Interviewer: The target is ATP synthase subunit delta from Candidatus Falkowbacteria, possibly a single domain of it, and the starting design is a 93-residue minibinder.

Target: MKITIKQYAQSLYESLAEIESEVDVKVALNNFVKLLSARRSLNKTGKIIAEFEKIWNREQGIVEGELVSAKKLDNGIIELLNCHIVKLLSIKEVNLANQIDKNILGGFIVKVGDTVIDGSVKNQLNNLKNKLIL

Starting design: MNKKKVNKKETLLRALFILKGFQYLYLKKKLKRKLNGEDDDEDDGAEIPDEEMYEEFLNVWEEVDEFENVEEIEEGIKKLQKKIKKLKKMLAQ

Predicted complex (target, then binder):
């Protein structure tokens, strides 16, 4: 049975995740390279690296999300949003894909996993209404 | 103990540098074989080691030991990626 790219990458991640010293990192990597050579899979190294990076990012709390706005936001505003989202959701980092939706009256909507952060004009008005009723 | 504590980001970056270094050496050997007229269809992934490749492999390990911080590792990875891209272009010809 062949070892897949994902299986190689997952094995590498598991080998490195428990290591606490720099010397042990190099031993694990040397053993991994020897494994690839013995399996005649050195030509797969580039694909394995890419998959390993995906696994690492997921396990380190880098979360993918969508930023939807009526107009393109400048990079400075996007950086401020990233900072706030990271703090609000208690994650280490967020990577937002920008999307323009002219149906939004104004402001923005951020979707990260199952979480929706609605900073639209419509939601801001609803929030004010709710505070006045309470 | 006098060992440096290793954080998770530094671990990733050192691993990436070593693996990309090995990818670079693999591509370099593949280019050498192509220039010598050898057929790519016999690429079995077991190109172990002429003396030149072994020397360069040792240099990768020595380079990773010389990095003192994350920023140096990141710069090293960038340089290595440029070398990899150049080799891929030459192999695609």
């Amino acid at each position: 049975m062949k070892i897949t790219i994902k299986q190689y990458a997952q094995s590498l991640y598991e080998s490195l995740a428990e290591i606490e010293s720099e010397v042990d990192v190099k031993v694990a990597l040397n053993n991994f390279v020897k494994l690839l050579s013995a399996r005649r899979s050195l030509n797969k190294t580039g694909k394995i690296i890419a998959e390993f990076e995906k696994i690492w990012n997921r396990e380190q709390g880098i979360v993918e999300g969508e930023l939807v706005s009526a107009k393109k936001l400048d990079n400075g505003i996007i950086e401020l949003l990233n900072c706030h989202i990271v703090k609000l959701l208690s994650i280490k980092e967020v990577n937002l894909a920008n999307q323009i939706d002219k149906n939004i009256l104004g402001g923005f909507i951020v979707k990260v996993g199952d979480t929706v952060i609605d900073g639209s004009v419509k939601n801001q008005l609803n929030n004010l209404k709710n505070k006045l009723i309470l | 103990m006098n060992k440096k504590k290793v954080n998770k980001k530094e671990t990733l970056l050192r691993a990436l540098f070593i693996l990309k270094g090995f990818q670079y050496l693999y591509l370099k050997k593949k280019l050498k074989r192509k220039l010598n007229g050898e057929d790519d269809d016999e690429d079995d992934g077991a190109e172990i080691p002429d003396e030149e490749m072994y020397e360069e492999f040792l240099n990768v390990w020595e380079e990773v030991d010389e990095f003192e911080n994350v920023e140096e590792i990141e710069e090293g990875i960038k340089k290595l990626q440029k070398k990899i891209k150049k080799l891929k272009k030459m192999l695609a010809q």

How does the binder sit?

Designer: Its first helix lays L12, A15, L16, I18, L19 and F22 along a largely nonpolar surface that includes target L29, V33, L42, I49, F52 and W56. Its second helix meets target R40, and its third reaches target K26 and N30. All the structures and binding outcomes here are computed predictions, with nothing measured.

Interviewer: Each step is compared with the parent sequence, the best design so far. What does D65N do?

Designer: Predicted affinity is about the same, so the parent sequence stays. Binder D65, on the third helix, forms a salt bridge with target K26 but lies near the negative target E22. Neutral asparagine has no lasting contact, so losing an attraction and a repulsion together may even out.

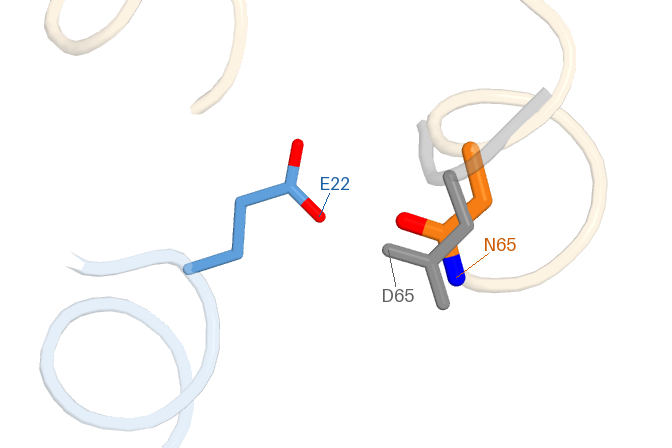
D65N near target E22, with the old binder overlaid on the new pose, the old side chain gray, the new one orange and target residues blue. In every panel, a dashed line is a polar contact in that particular model; only those that persist from model to model count as bonds in the text.

Interviewer: What about M1N with G45D?

Designer: Predicted affinity rises, and both edits are carried forward. Binder position 1 has no settled contact either way, while D45, on the second helix, only grazes target L42 and N43. Nearby, binder D43 takes over from D44 in pairing with target R40, and binder I48 gains a backbone hydrogen bond to target S37 and packing against target L42. That rearrangement may help, but neither edit is tested alone.

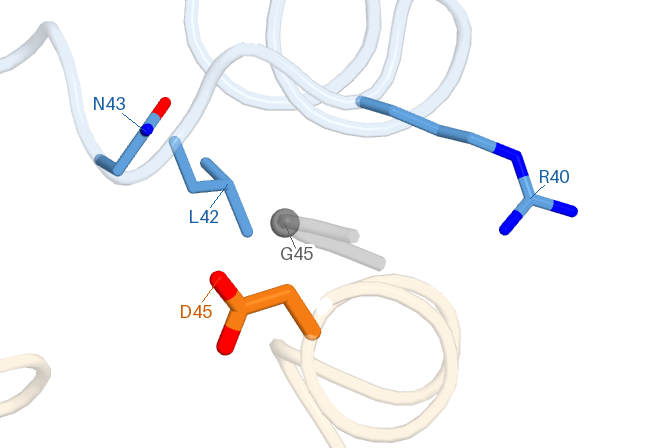
G45D with target R40, L42 and N43.

Interviewer: How do I18E and P49V fare together?

Designer: This variant is expected to be a weaker binder. Binder position 18 still lies against target L29, but now brings a charge to a nonpolar neighbor, which is usually costly. In the binder's loop, V49 settles against target L42 while binder I48 loses its hold on target S37 and L42. Either edit could be responsible.

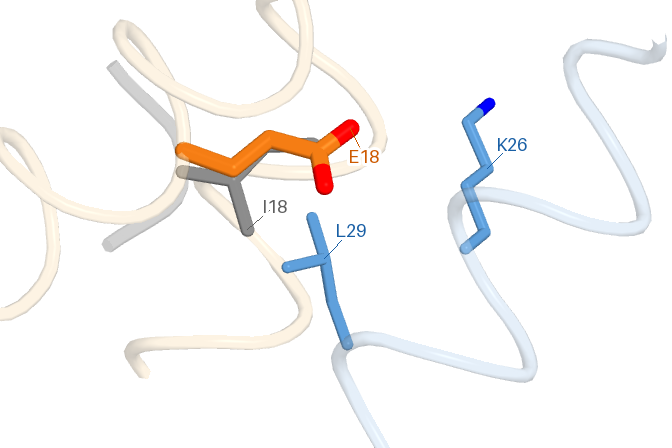
I18E beside target K26 and L29.

Interviewer: And L12S on its own?

Designer: Predicted affinity falls sharply. In the parent sequence, binder L12 nestles against target Y13, L16 and W56. With serine, the binder cannot be placed reliably, so there are no new contacts to describe. A plausible inference is that serine is too small to cover this patch.

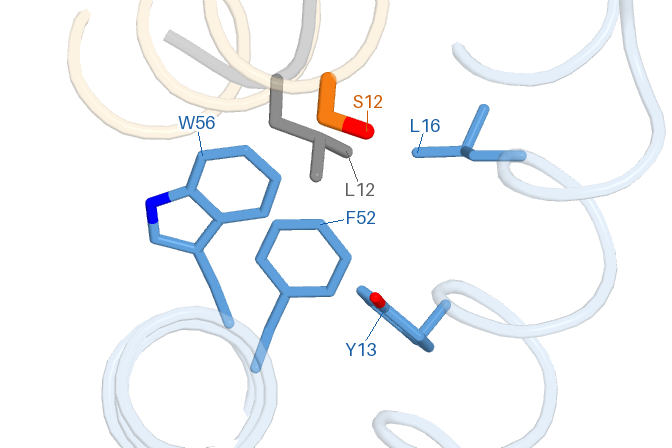
L12S with target Y13, L16, F52 and W56.

Interviewer: What happens with K8T and Y54L?

Designer: The pair lowers predicted affinity. Binder K8 only brushes target A17 and W56, and threonine is similarly marginal near target W56 and Q60. On the third helix, leucine loses the faint contact binder Y54 has with target N30 and K34. Such small differences don't explain the result.

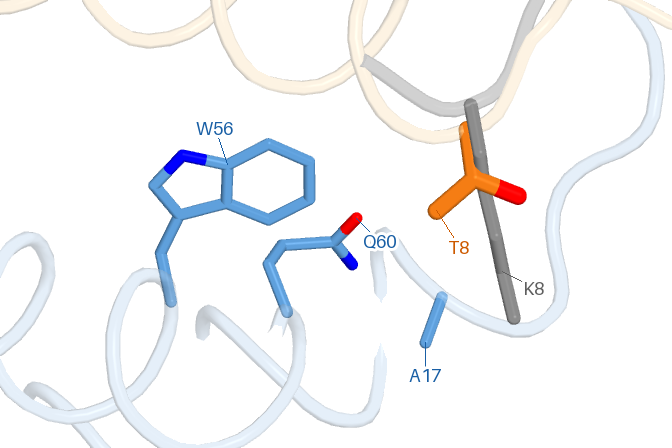
K8T near target A17, W56 and Q60.

Interviewer: What comes of K20Y with W61L?

Designer: Predicted affinity rises greatly, and this becomes the parent sequence. Binder Y20 keeps the lysine's contact with target I49 and adds a hydrogen bond to target E53; a ring with a hydroxyl suits that mix of neighbors. Binder L61 rests against target K26 and N30 as tryptophan does, though without its backbone hydrogen bond. Binder L16 also gains contact with target F52, and binder I18 with target K26. The helices may seat better, but the credit belongs to the pair.

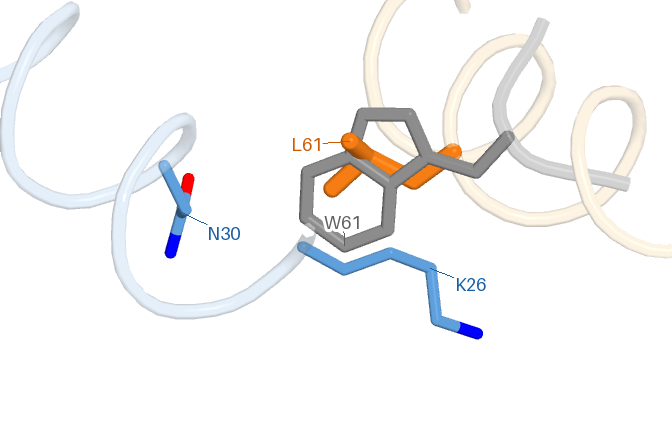
W61L beside target K26 and N30.

Interviewer: What does K8S do to that parent sequence?

Designer: It leaves predicted affinity essentially level and isn't kept. Binder K8 now hydrogen-bonds to the backbone of target A17 and leans on target Q60, whereas serine only skims target W56 and Q60. The lysine's contacts therefore seem dispensable.

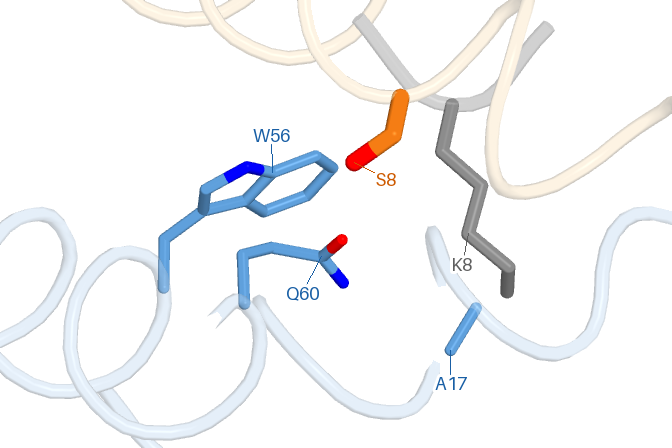
K8S with target A17, W56 and Q60.

Interviewer: How about Y26N and P49G?

Designer: There is no clear change in predicted affinity, so neither stays. Binder Y26 covers target L42 and N43, and binder P49 meets target S37, while their smaller replacements make only glancing contacts. Binder I48 shifts from target L42 to S37, and binder L19 picks up target F32, which may compensate.

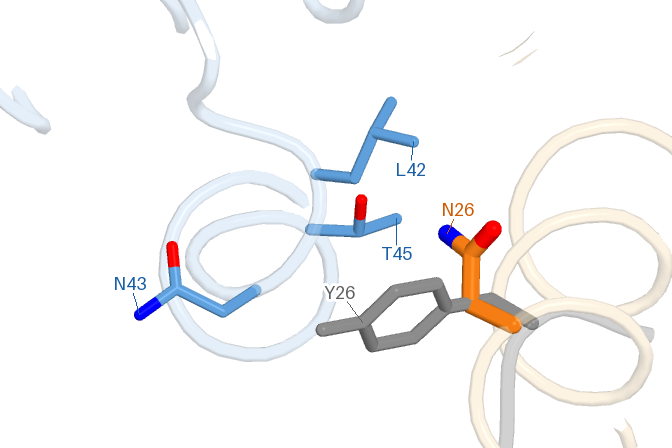
Y26N near target L42, N43 and T45.

Interviewer: Back at binder position 12, what does L12Q give?

Designer: Predicted affinity holds about steady, and leucine remains. Glutamine gives up the contact with target F52, but stays against target W56 and adds a hydrogen bond to target N57. Although the serine edit has a different parent sequence, the contrast suggests that a polar residue can serve here if it is long enough to pack.

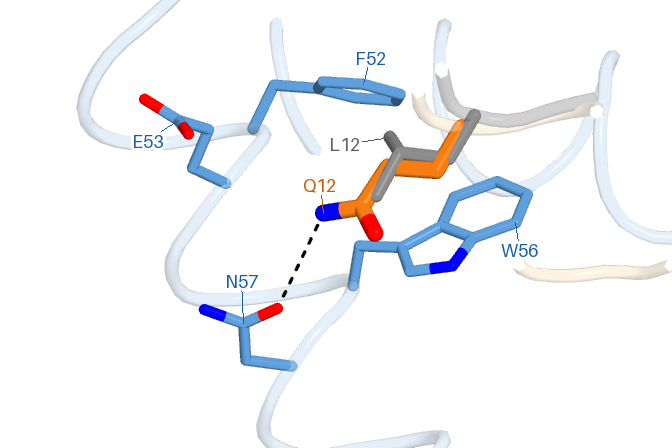
L12Q with target F52, E53, W56 and N57.

Interviewer: What follows from V64A with D65V?

Designer: That design is expected to be a much weaker binder. Both binder positions lie against target K26 in the parent sequence. Alanine loses that contact, and valine at 65 keeps it without the salt bridge. The first helix also loses packing, including binder L19 on target L29. Since D65N is tolerated, the missing salt bridge alone is an unlikely explanation; the shorter residue at 64 or the branched one at 65 may unsettle the fit.

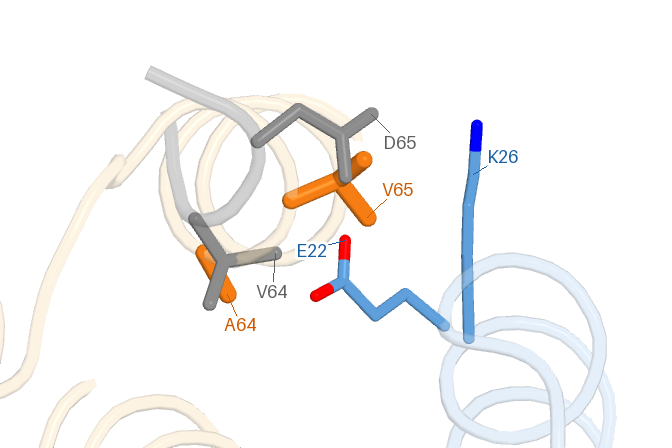
V64A and D65V beside target E22 and K26.

Interviewer: And L12F together with I18W?

Designer: Predicted affinity falls, although both rings reach further. Binder F12 adds target E53 to the contacts with target F52 and W56, and binder W18 adds target N30 to target K26 and L29. Meanwhile, binder L16 loses target F52 and binder Q23 loses target T45. The added bulk may displace neighbors along the helix, though this step cannot say which ring matters.

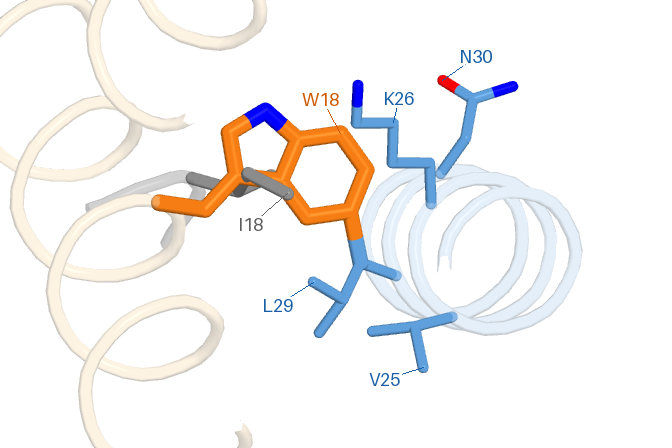
I18W with target V25, K26, L29 and N30.

Interviewer: Where do A46M and F57I lead?

Designer: To a large drop in predicted affinity. Binder F57, on the third helix, sits against target V33, and isoleucine makes no stable contact in its place. Binder position 46 goes from grazing target R40 to lying on target L42, which binder I48 no longer contacts. The lost ring, a displaced loop or both could account for it.

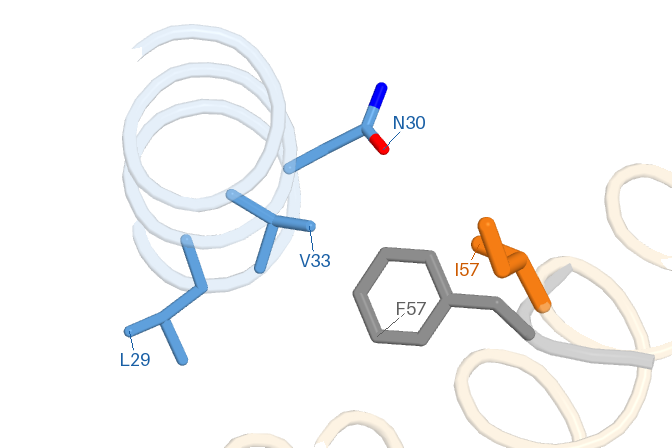
F57I near target L29, N30 and V33.

Interviewer: What about L16K with D65G?

Designer: The variant is expected to bind about as well as the parent sequence, which stays. Binder K16 trades the leucine's packing on target F52 for a salt bridge with target E53. Binder G65 loses the salt bridge to target K26, but replaces the repulsion from target E22 with a backbone hydrogen bond. Gains and losses may cancel within each site or between them.

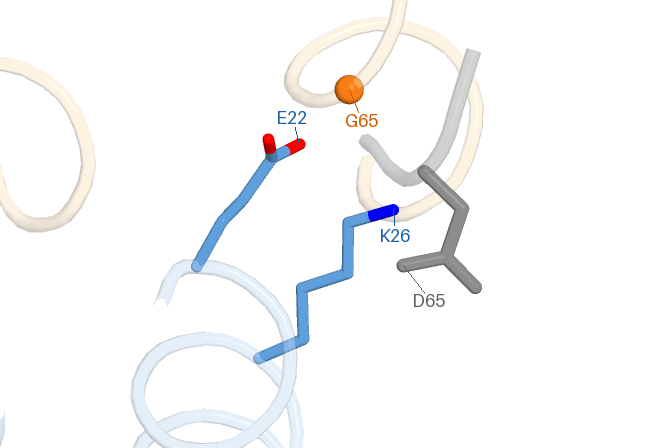
D65G with target E22 and K26.

Interviewer: How does the design respond to L19V and D43L?

Designer: Its predicted affinity falls steeply. Binder L19 reaches into a hydrophobic cluster of target L12, L29, I49 and F52, and the shorter valine retains only target L29 and I49. Binder D43 has just a faint contact with target R40 to lose. An underfilled cluster is the likelier cause, although the edits aren't separated.

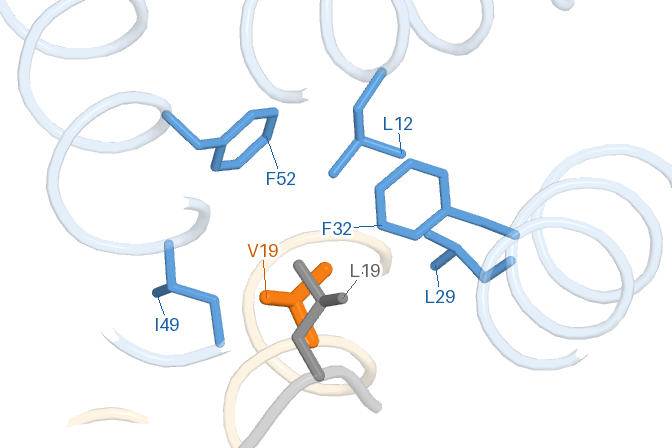
L19V among target L12, L29, F32, I49 and F52.

Interviewer: What does L16I do alone?

Designer: It is expected to make a weaker binder. Leucine at binder position 16 touches target F52 and E53, while isoleucine keeps only F52. Binder Y54 also loses a hydrogen bond to target N30. Isoleucine is the same size but branches closer to the backbone, which may fit less well in this particular parent sequence.

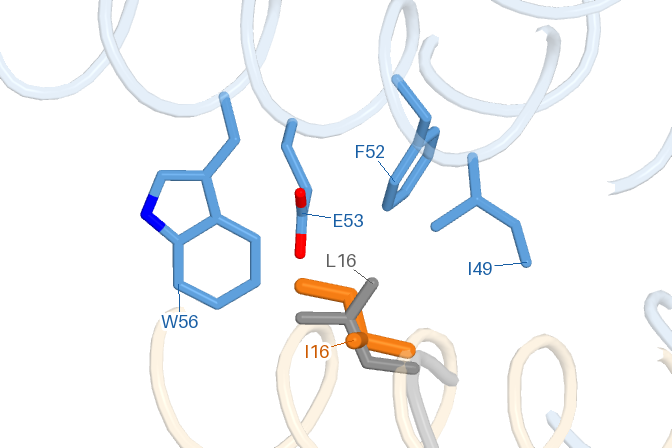
L16I with target I49, F52, E53 and W56.

Interviewer: And K9F paired with Y20N?

Designer: Predicted affinity hardly moves, and the pair is set aside. Binder N20 loses the tyrosine's hydrogen bond to target E53 and most of its contact with target I49. Binder F9, however, reaches target W56, where lysine has no regular partner. The new aromatic contact may offset a loss at binder position 20.

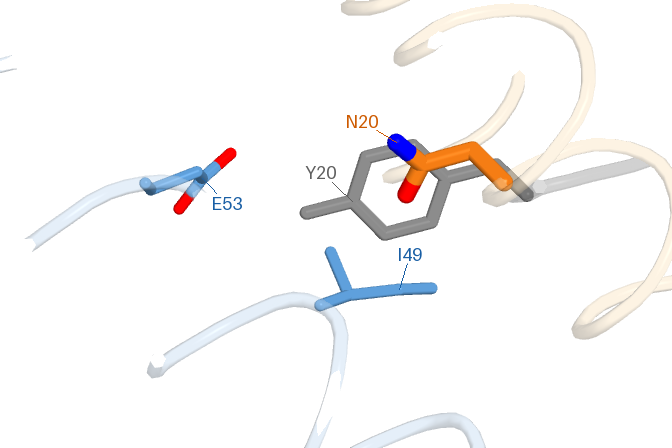
Y20N beside target I49 and E53.

Interviewer: What is the effect of R14I?

Designer: The result is expected to be a stronger binder, and the edit joins the parent sequence. Binder R14, on the first helix, forms a salt bridge with target E22; isoleucine packs against target V25 instead. Binder L19 also gains target F32, and binder V64 gains target E22. As a lone edit, it suggests that nonpolar packing is worth more here than a charge pair, for which water competes.

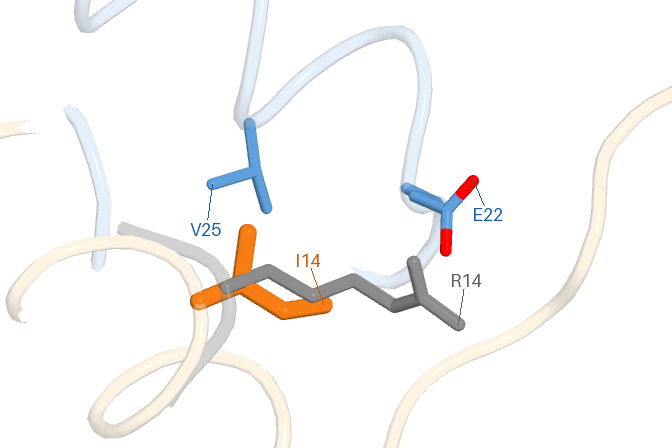
R14I with target E22 and V25.

Interviewer: How do F22S and I48V compare with that?

Designer: They come out about even in predicted affinity and aren't adopted. Binder S22 keeps the phenylalanine's contact with target V33 but loses target L42. Binder position 48 also leaves target L42, with valine only skirting target S37 and R40. New packing of binder A15 on target L29 and binder Q23 on target T45 may make up the difference.

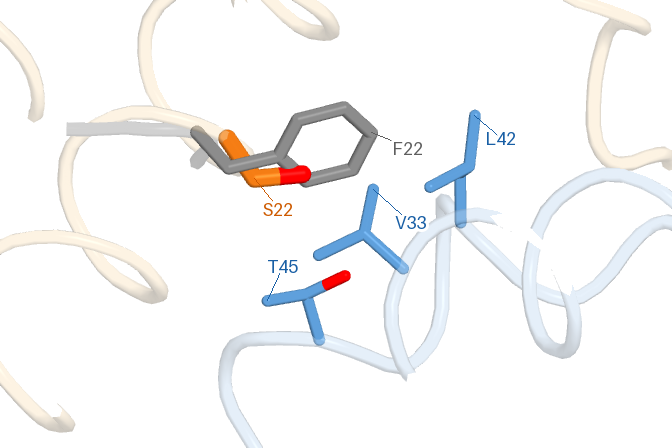
F22S near target V33, L42 and T45.

Interviewer: What happens when L16I is combined with K4L?

Designer: Predicted affinity is roughly unchanged, so the parent sequence stands. Binder K4, in the opening loop, has a salt bridge and a backbone hydrogen bond with target E22, and leucine keeps only a light touch there. Binder I16 now contacts target F52 and E53, where leucine meets only F52. That reverses the earlier pattern, so the effect of L16I seems to depend on the surrounding sequence.

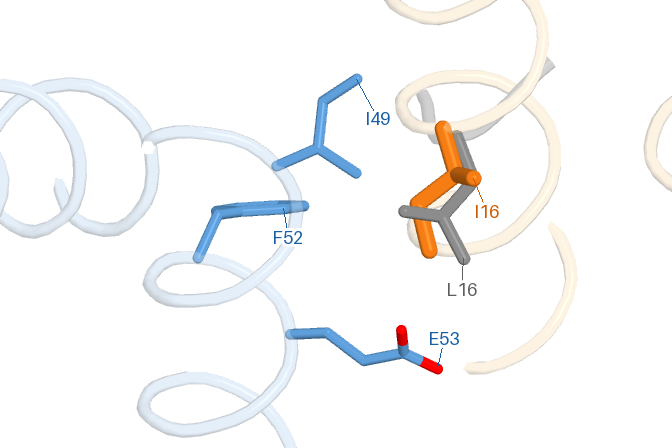
L16I beside target I49, F52 and E53.

Interviewer: Which design is best overall?

Designer: The one carrying M1N, R14I, K20Y, G45D and W61L. It is expected to be a much stronger binder than the starting design, and its interface is modelled with confidence.

Final design: NNKKKVNKKETLLIALFILYGFQYLYLKKKLKRKLNGEDDDEDDDAEIPDEEMYEEFLNVLEEVDEFENVEEIEEGIKKLQKKIKKLKKMLAQ

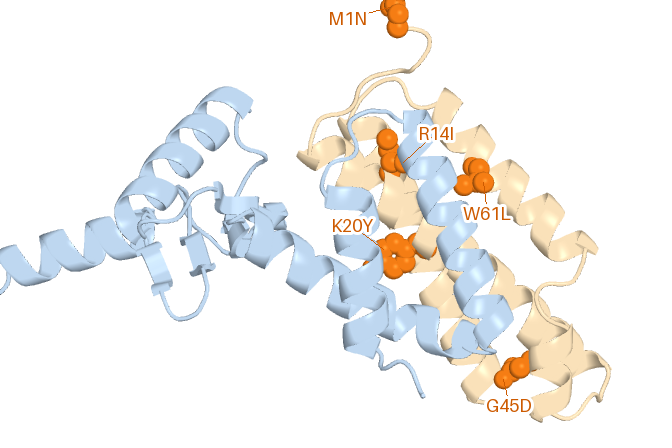
The whole final complex, with the target pale blue, the binder pale orange and side chains that differ from the start as orange spheres.

Interviewer: So what does this target want from a binder?

Designer: The predictions favor a first helix with well-fitted nonpolar side chains: binder I14 against target V25, binder I18 against target K26 and L29, and binder L19 in the cluster around target L29 and I49. Binder position 12 appears to need enough length to pack on target W56, which leucine and glutamine both provide, and leucine is a dependable choice at binder position 16. Binder Y20 and L61 are favored as a pair. On the third helix, the best design keeps binder F57 against target V33 and binder V64 against target K26.

The clearest thing to avoid is serine at binder position 12. With less certainty, because the edits come in pairs, the predictions also disfavor smaller residues at binder positions 19, 57 and 64, and a negative charge or bulky ring at 18. The salt bridges from binder positions 14 and 65 can be given up without lowering predicted affinity, so packing along the helices deserves attention first.